Student: How does a nanobody grip a site where exposed hydrophobic and aromatic side chains lie among positive charges and glycine-rich loops? The target is a DUF1801 domain-containing protein from a Chloroflexota bacterium.

Target sequence: MAAEEISLAQHLKQIPAKVRPTFQAARATVRAAAPAAREIVCAGGPPRSKTYMWKIVRYAVGGANVAGIGVFPTYATLFFYRGRELDDGSGLLEGGGKEMRFIRLRTPADVERPAVKRLLRKGFQLGRPAKDR

Starting nanobody: QVQLQESGGGLVQPGGSLRLSCAASGSIFKDFNMGWYRQDPGKGRELVALIYTSGSTKYAGSVKGRFTISRDNAKNTVYLEMSSLKPEDTAVYYCNAFSQLLPDVKLEFWGQGTQVTVSS

Structure prediction before any mutation:
């Protein structure tokens, strides 16, 4: 199954109004932390599977996905592909999967916490390709 | 932080029944699909049953017709009703909550597990 790419404007219209300010704050914060990351806006084409429900934005560096923003009805998630490897004294990272970890963001103020900005910086440093390959 | 807390495991005779419960904290229940997995010592976890946010269910072939998964949104709890239990159902049973955003993007939580022992 391939996610359809759509414009950012189309993505914003599909986000519930309650979550849209939080999404916009999260997007601005990621872009400030990783200005060189490629932003990939994905429309979730509906698979007939009941497990695929949400629109996301992904951020890639050197062809590797590093992080993304997911949207649920009442909150956004900031997720990290290699989140298990992030050093986090803040307690914000959630998830019990093998590698992926995420932060739930309910308001723009949640995005403004210094720990979120630190995790973004560390996540994008972790995700950079090795220079001596 | 989200916690999944299992209960209801125990020792039961072959042919017996048990009801497992998994309570979810942290306000994630409505957005996540729920499932039960089981694990023998030294083996990987195998799927037992899933219940999606839509209410649709899926079962492993080895338990179909004997086990029933259900969810109670008012209590943020998922259940596994197990009947006609066999010695081969002996395992640690784990609750899982997951949301699949893309094929390569899965958000999930695991419980600590509850022991089910079916012995003659």
């Amino acid at each position: 199954m391939a996610a359809e790419e759509i414009s950012l404007a189309q993505h914003l219209k599909q986000i519930p109004a309650k979550v849209r300010p939080t999404f916009q704050a999260a997007r601005a914060t990621v872009r400030a932390a990783a200005p060189a990351a490629r932003e990939i806006v994905c429309a979730g084409g509906p698979p007939r599977s009941k497990t695929y429900m949400w629109k996301i934005v992904r951020y890639a560096v050197g062809g590797a996905n590093v992080a993304g923003i997911g949207v649920f009805p009442t909150y956004a998630t900031l997720f990290f592909y290699r989140g298990r490897e992030l050093d986090d004294g803040s307690g914000l990272l959630e998830g019990g999967g093998k590698e992926m970890r995420f932060i739930r963001l309910r308001t723009p103020a949640d995005v403004e916490r210094p720990a979120v900005k630190r995790l973004l910086r560390k996540g994008f440093q972790l995700g950079r390709p090795a220079k001596d390959r | 932080q989200v916690q999944l807390q299992e209960s209801g495991g125990g020792l039961v005779q072959p042919g017996g029944s048990l009801r497992l419960s998994c309570a979810a904290s942290g306000s994630i229940f409505k957005d996540f699909n729920m499932g039960w997995y089981r694990q023998d010592p030294g083996k990987g976890r195998e799927l037992v049953a899933l219940i999606y946010t839509s209410g649709s269910t899926k079962y492993a072939g080895s338990v179909k017709g004997r086990f029933t998964i259900s969810r109670d949104n008012a209590k943020n709890t998922v259940y596994l009703e197990m009947s006609s239990l066999k010695p081969e159902d002996t395992a640690v049973y784990y609750c899982n909550a997951f949301s699949q955003l893309l094929p390569d993007v899965k958000l999930e939580f695991w419980g600590q597990g509850t022991q089910v022992t079916v012995s003659s």

Tutor: It has to bury greasy surface without stranding polar groups. Numbering each chain sequentially, with no antibody scheme, the starting CDR3 lays Leu101, Leu102, Val105 and Leu107 across a patch including the target's Ile56, Phe72, Phe79 and Phe102, while CDR1 meets the target's Phe72 and Tyr75. Structures and outcomes alike come from computation here, with no assay behind them. Each variant is built on the best design so far and compared with it.

Student: What happens with Y52E in CDR2 and V105L in CDR3?

Tutor: The variant underperforms badly in silico. Before mutation, the binder's Tyr52 rests on the target's Thr51, and Val105 nestles among the target's Ile56, Phe79, Tyr81 and Met100. Afterward, no reliable complex emerges. Leucine may crowd that niche, or glutamate may replace the ring poorly.

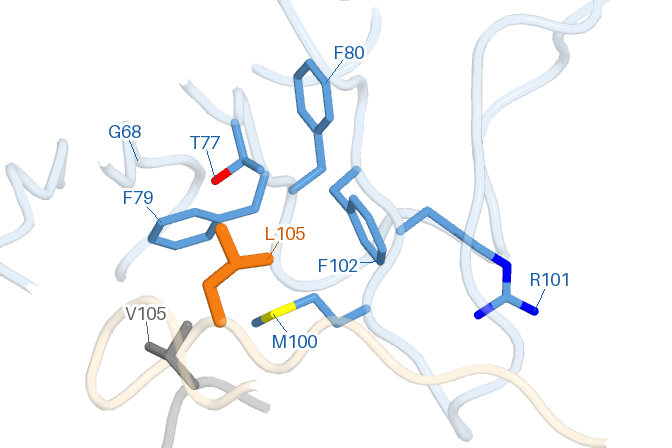
Close-up of V105L near the target's Phe79, Met100 and Phe102, with the old side chain gray, the new one orange and target residues blue. Dashes in these pictures mark polar contacts in a single prediction; the discussion ignores those that don't recur across predictions.

Student: And Q100L, L102P and E108R, all in CDR3?

Tutor: They are predicted to be severely damaging, leaving the binding mode unresolved. The binder's Gln100 only grazes the target, but Leu102 lies against the target's Ile56 and Arg58, and Glu108 hydrogen bonds to its Gly96, backbone to backbone. Proline could distort the loop, and arginine reverses a charge.

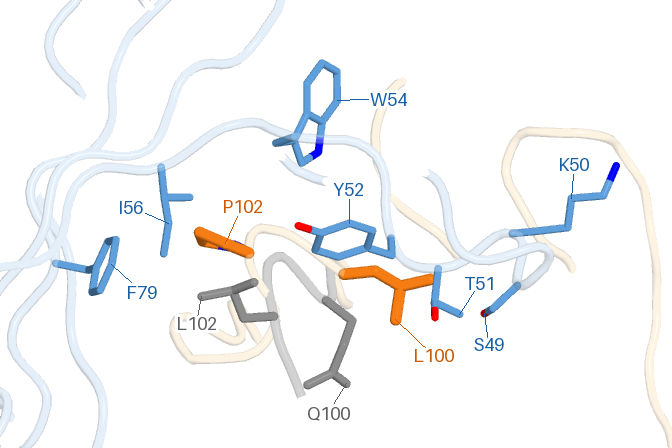
L102P and Q100L with the target's Thr51, Trp54 and Ile56.

Student: What about D104T alone, in CDR3?

Tutor: It is predicted to bind far more weakly. The binder's Asp104 forms a salt bridge with the target's Arg58, and with threonine there is no dependable placement. Losing the negative charge may be responsible, though threonine's branching could also alter the loop.

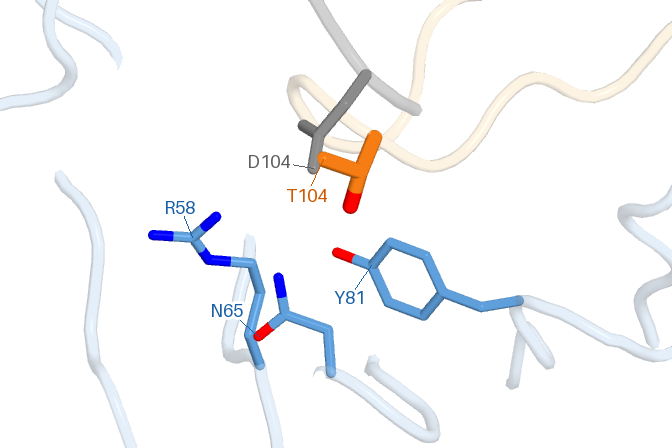
D104T beside the target's Arg58, Asn65 and Tyr81.

Student: How do S54R and S56N in CDR2 fare with L102Y?

Tutor: This variant underperforms in silico by a wide margin, and its position on the target is uncertain. The binder's Ser54 brushes the target's Lys50, where arginine could be repelled, while Ser56 has no consistent partner. Tyrosine may also be too bulky for leucine's place against the target's Ile56.

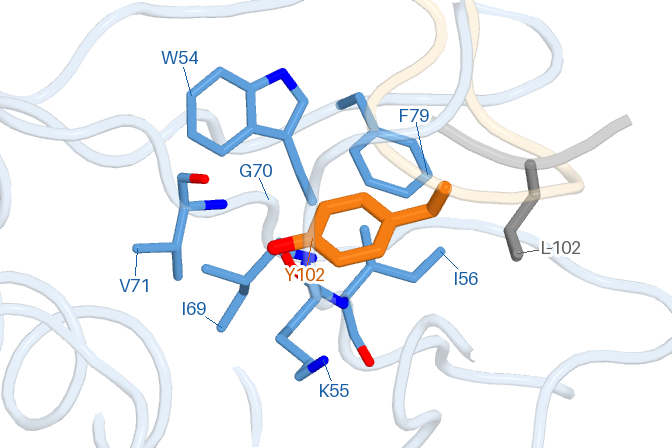
L102Y with the target's Trp54, Lys55, Ile56 and Phe79.

Student: Suppose Y52E is paired with L102R?

Tutor: Much weaker binding is predicted, with no trustworthy complex. Arginine would bring positive charge to where the binder's Leu102 meets the target's Ile56 and Arg58, plausibly a poor match. But Y52E also removes the ring touching the target's Thr51, so the blame cannot be assigned.

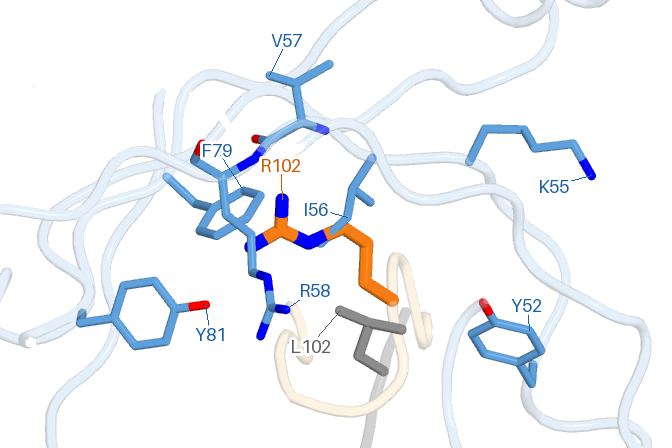
L102R near the target's Lys55, Ile56 and Arg58.

Student: What of N33F in CDR1, with Y52I and S54R?

Tutor: The combination is predicted to be highly damaging. The original binder residues all lie near the target's Lys50 or Thr51, with only Tyr52 making substantial contact. The variant finds no settled orientation, perhaps because it adds bulk and positive charge there while removing that ring.

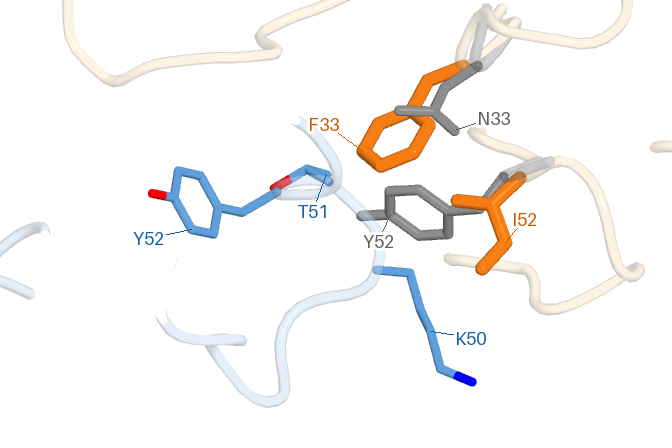
N33F and Y52I with the target's Lys50, Thr51 and Tyr52.

Student: And D104E?

Tutor: It is predicted to be tolerated, performing about the same, so Asp104 stays. Glutamate loses the salt bridge to the target's Arg58 and only skims its Asn65, Tyr81 and Met100. The binder's Asp31 also loses its hydrogen bond to the target's Tyr75. Given the threonine result, negative charge here may matter more than that particular bridge.

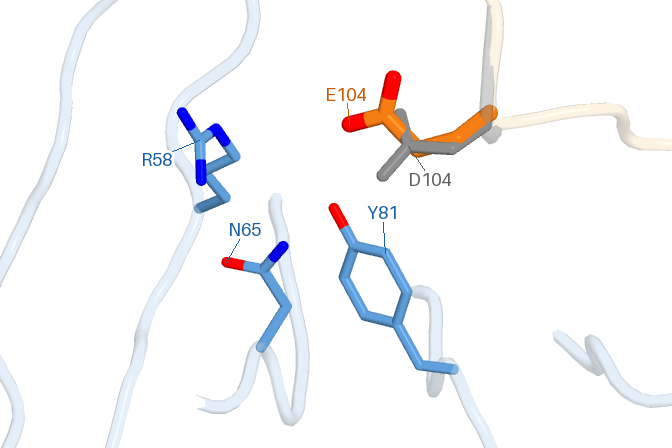
D104E with the target's Arg58, Asn65 and Tyr81.

Student: What comes of K58N in CDR2 with L101M?

Tutor: The pair underperforms heavily in silico and cannot be placed reliably. The binder's Lys58 has no regular target contact, while Leu101 sits against the target's Ile56 and Phe72. Methionine preserves hydrophobic character, so the contacts do not explain this loss.

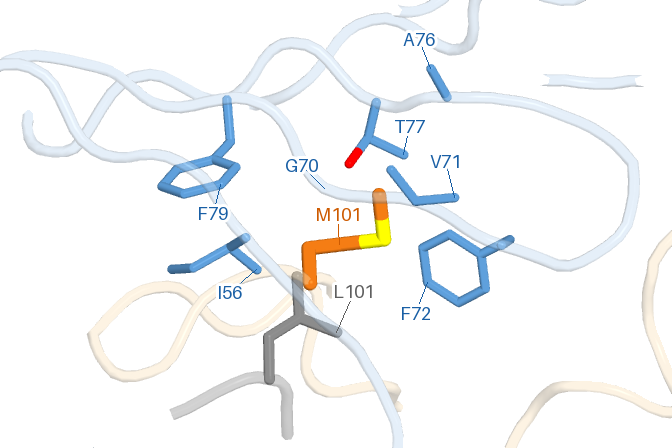
L101M among the target's Ile56, Gly70, Phe72 and Phe79.

Student: How about F32I in CDR1 with E108L?

Tutor: Predicted binding is far weaker, with no clear arrangement of the partners. The binder's Phe32 leans on the target's Phe72, an aromatic pairing isoleucine cannot reproduce. Leucine could in principle keep Glu108's backbone bond to the target's Gly96, but removes an acid near its Lys98. Either change might hurt.

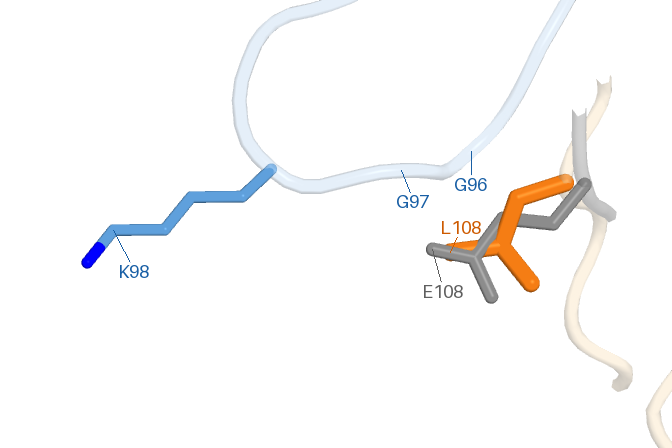
E108L beside the target's Gly96, Gly97 and Lys98.

Student: What do D31E, L101V and L107I do?

Tutor: Together they are predicted to be very damaging, and no convincing complex forms. All three original binder residues touch the target's Phe72, and Asp31 also hydrogen bonds to its Tyr75. Lengthening the acid and moving both leucines' branches toward the backbone may spoil the fit despite similar chemistry.

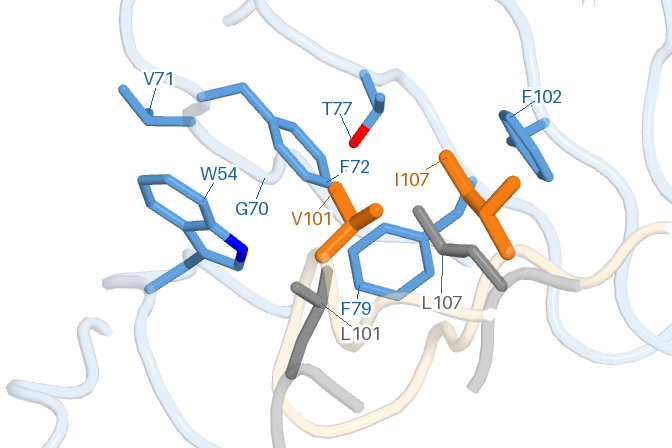
L107I and L101V with the target's Phe72, Phe79 and Phe102.

Student: And F98L with S99T, at the start of CDR3?

Tutor: That variant underperforms sharply in silico, without a credible docking position. The binder's Ser99 lies against the target's Phe72, where threonine's extra methyl may not fit. The binder's Phe98 makes no sustained target contact, but could support the loop.

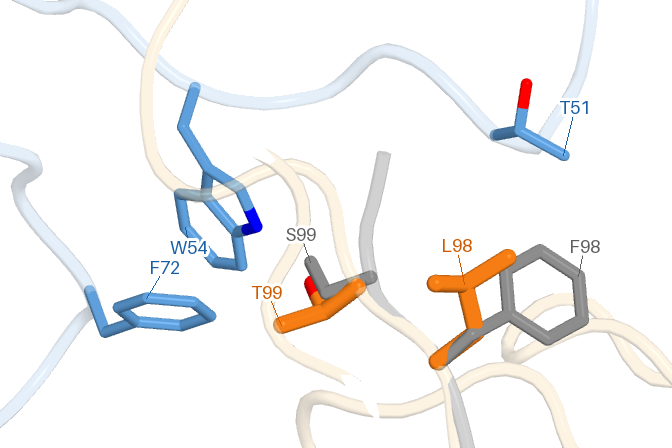
S99T and F98L near the target's Thr51, Trp54 and Phe72.

Student: What about L102M and K106R?

Tutor: This variant is predicted to bind more tightly and becomes the best design so far. The binder's Met102 keeps the target's Ile56 and trades Arg58 for Ala3, Cys42 and Trp54. The binder's Gln100 now meets the target's Tyr52, and new backbone hydrogen bonds join Gln100 and Leu101 to the target's Met53 and Trp54, respectively. The binder's Arg106, like the lysine, hardly reaches the target's Met100. Flexible methionine may let the loop settle closer, though neither mutation is tested alone.

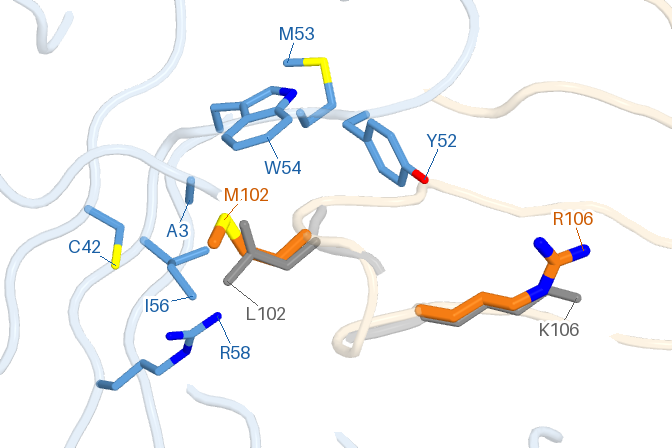
L102M and K106R with the target's Ala3, Cys42, Trp54 and Ile56.

Student: On that background, what do L101T and R106V do?

Tutor: They are predicted to be strongly damaging, and the complex becomes uncertain. The binder's Leu101 covers the target's Met53, Ile56 and Phe72, a greasy surface that short, polar threonine probably suits poorly. The binder's Arg106 makes little contact, but valine there could affect the loop's shape.

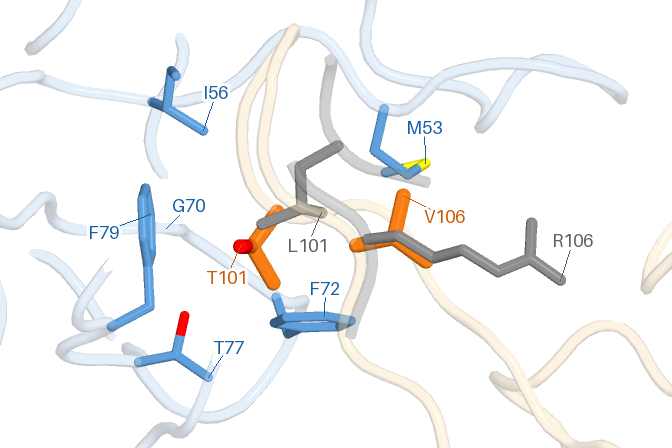
L101T and R106V with the target's Met53, Ile56 and Phe72.

Student: How does S27W in CDR1 fare?

Tutor: It outperforms the best design so far in silico and is carried forward. Serine only brushes the target's Arg104 and Arg106, whereas tryptophan lies against its Tyr75, Phe102 and Arg104. A broad indole suits both aromatic neighbors and arginine's flat, charged group, which probably explains the gain. The binder's Gln3 also gains a hydrogen bond to the target's Glu94, although the recently acquired backbone bonds to Met53 and Trp54 disappear.

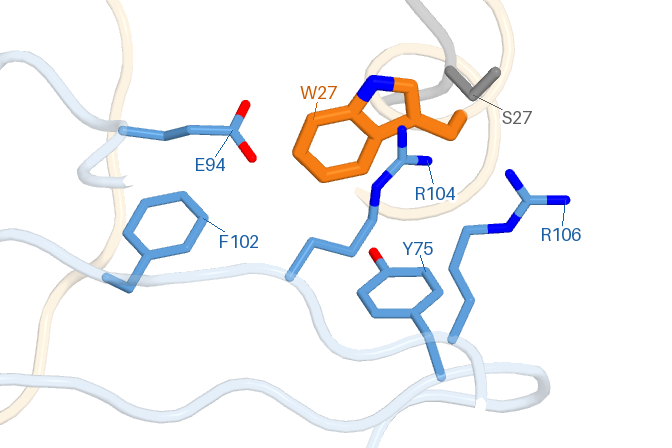
S27W with the target's Tyr75, Glu94, Phe102 and Arg104.

Student: And F32R with D104W?

Tutor: The prediction is much weaker binding, with no well-defined complex. Arginine replaces the binder ring resting on the target's Phe72. The binder's Asp104 has only glancing contact with the target's Arg58 in this background, but tryptophan removes its charge and adds bulk. Both are plausible costs.

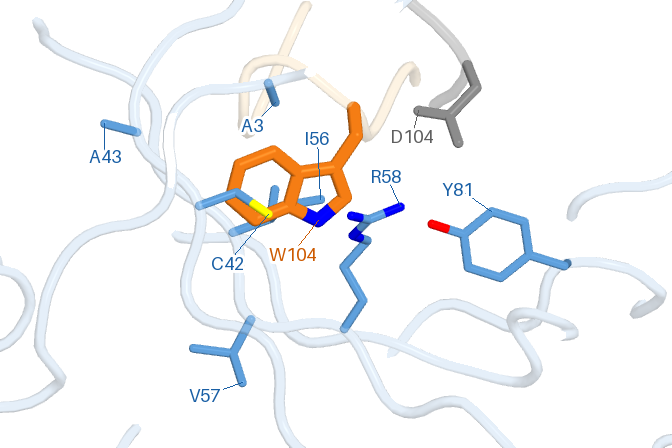
D104W near the target's Ile56, Arg58 and Tyr81.

Student: What happens with N33D, S99A and L101M?

Tutor: The trio is predicted to be advantageous and gives the new best design so far. Like serine, the binder's Ala99 touches the target's Phe72, and it adds Trp54. Met101 keeps leucine's contacts with the target's Ile56, Phe72 and Phe79, adding Trp54 and Gly70. The binder's Gln100 gains a backbone hydrogen bond to the target's Trp54, and Met102 picks up its Ala43 and Lys55. The binder's Asp33, like the asparagine, has no lasting partner.

Closer nonpolar packing seems a likely cause, but no single mutation can take credit. L101M also appears in the unsuccessful pairing with K58N, so either its effect depends on context or K58N causes that loss.

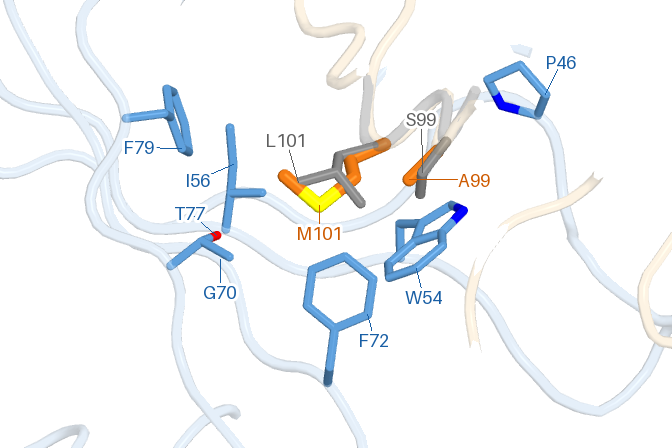
L101M and S99A with the target's Trp54, Ile56, Phe72 and Phe79.

Student: What about D31R, F32Y and M102F?

Tutor: The variant underperforms greatly in silico. The binder's Arg31 touches the target's Phe72 and Pro73, but lacks aspartate's hydrogen bonds to its Arg48 and Tyr75. Tyr32 keeps contact with the target's Phe72. The binder's new Phe102 gains the target's Ala3 and Arg58 while losing Trp54 and Lys55. Elsewhere, Trp27 leaves the target's Tyr75 and Phe102, and Ala99 leaves its Trp54. The charge reversal or the rigid ring may shift the whole fit.

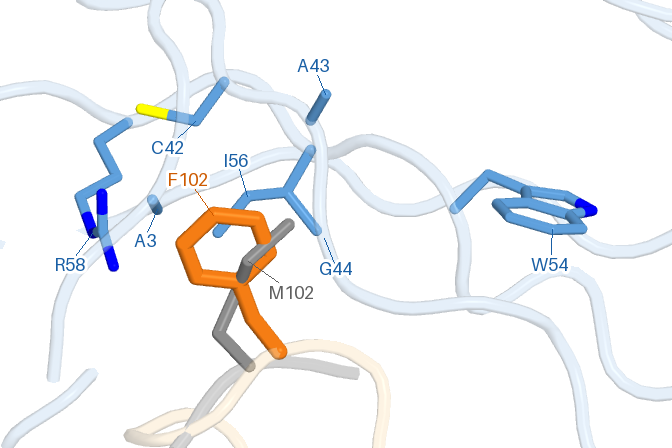
M102F with the target's Cys42, Trp54, Ile56 and Arg58.

Student: And F32I, A99M and R106G?

Tutor: They are predicted to bind far more weakly, with no reliable orientation. Isoleucine removes the binder's ring from the target's Phe72, and methionine may overfill Ala99's space by the target's Trp54 and Phe72. Glycine replaces an arginine that makes little contact, but could loosen CDR3.

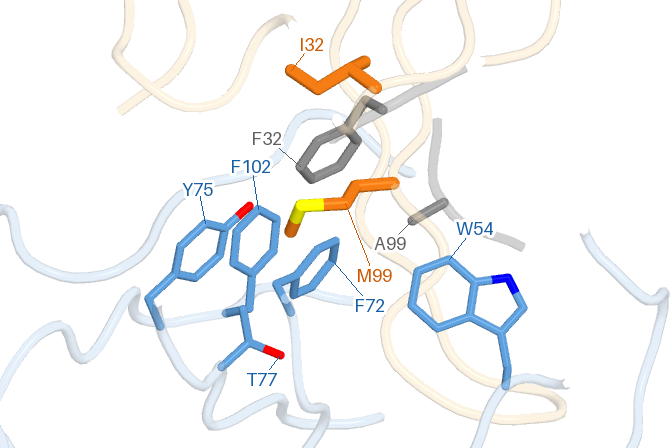
A99M and F32I near the target's Trp54, Phe72 and Tyr75.

Student: Which design comes out best overall?

Tutor: The one carrying S27W, N33D, S99A, L101M, L102M and K106R. It far outperforms the start in silico, and its interface is predicted with confidence.

Final sequence: QVQLQESGGGLVQPGGSLRLSCAASGWIFKDFDMGWYRQDPGKGRELVALIYTSGSTKYAGSVKGRFTISRDNAKNTVYLEMSSLKPEDTAVYYCNAFAQMMPDVRLEFWGQGTQVTVSS

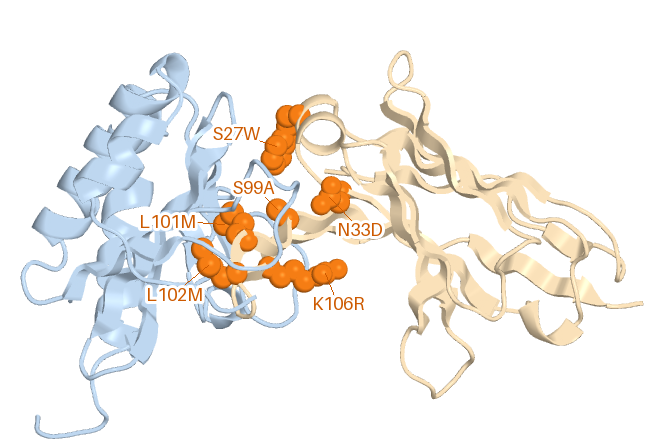
The whole final complex, with the target pale blue, the binder pale orange and side chains that differ from the start as orange spheres.

Student: So what does this target want from a binder?

Tutor: The predictions favor a closely fitted, hydrophobic CDR3. That means small Ala99 by the target's Trp54 and Phe72, flexible Met101 and Met102 around its Trp54 and Ile56, and Val105 and Leu107 over its Phe79 and Met100. At the edge, the binder's Glu108 backbone and Phe109 ring hold the target's loop from Glu94 to Gly97. Binder position 104, near the target's Arg58, favors an acid, with aspartate and glutamate comparable.

In CDR1, the predictions favor tryptophan at 27 against the target's Tyr75, Phe102 and Arg104, the only gain traced to a single mutation. The best design also keeps Asp31 hydrogen bonded to the target's Tyr75, and Phe32 on its Phe72.

The clearest thing to avoid is losing the acid at binder position 104. More tentatively, because these mutations come in combinations, the predictions disfavor larger residues at 99, short branched ones at 101, proline, arginine or aromatics at 102, and replacing Asp31, Phe32 or Tyr52 on the binder.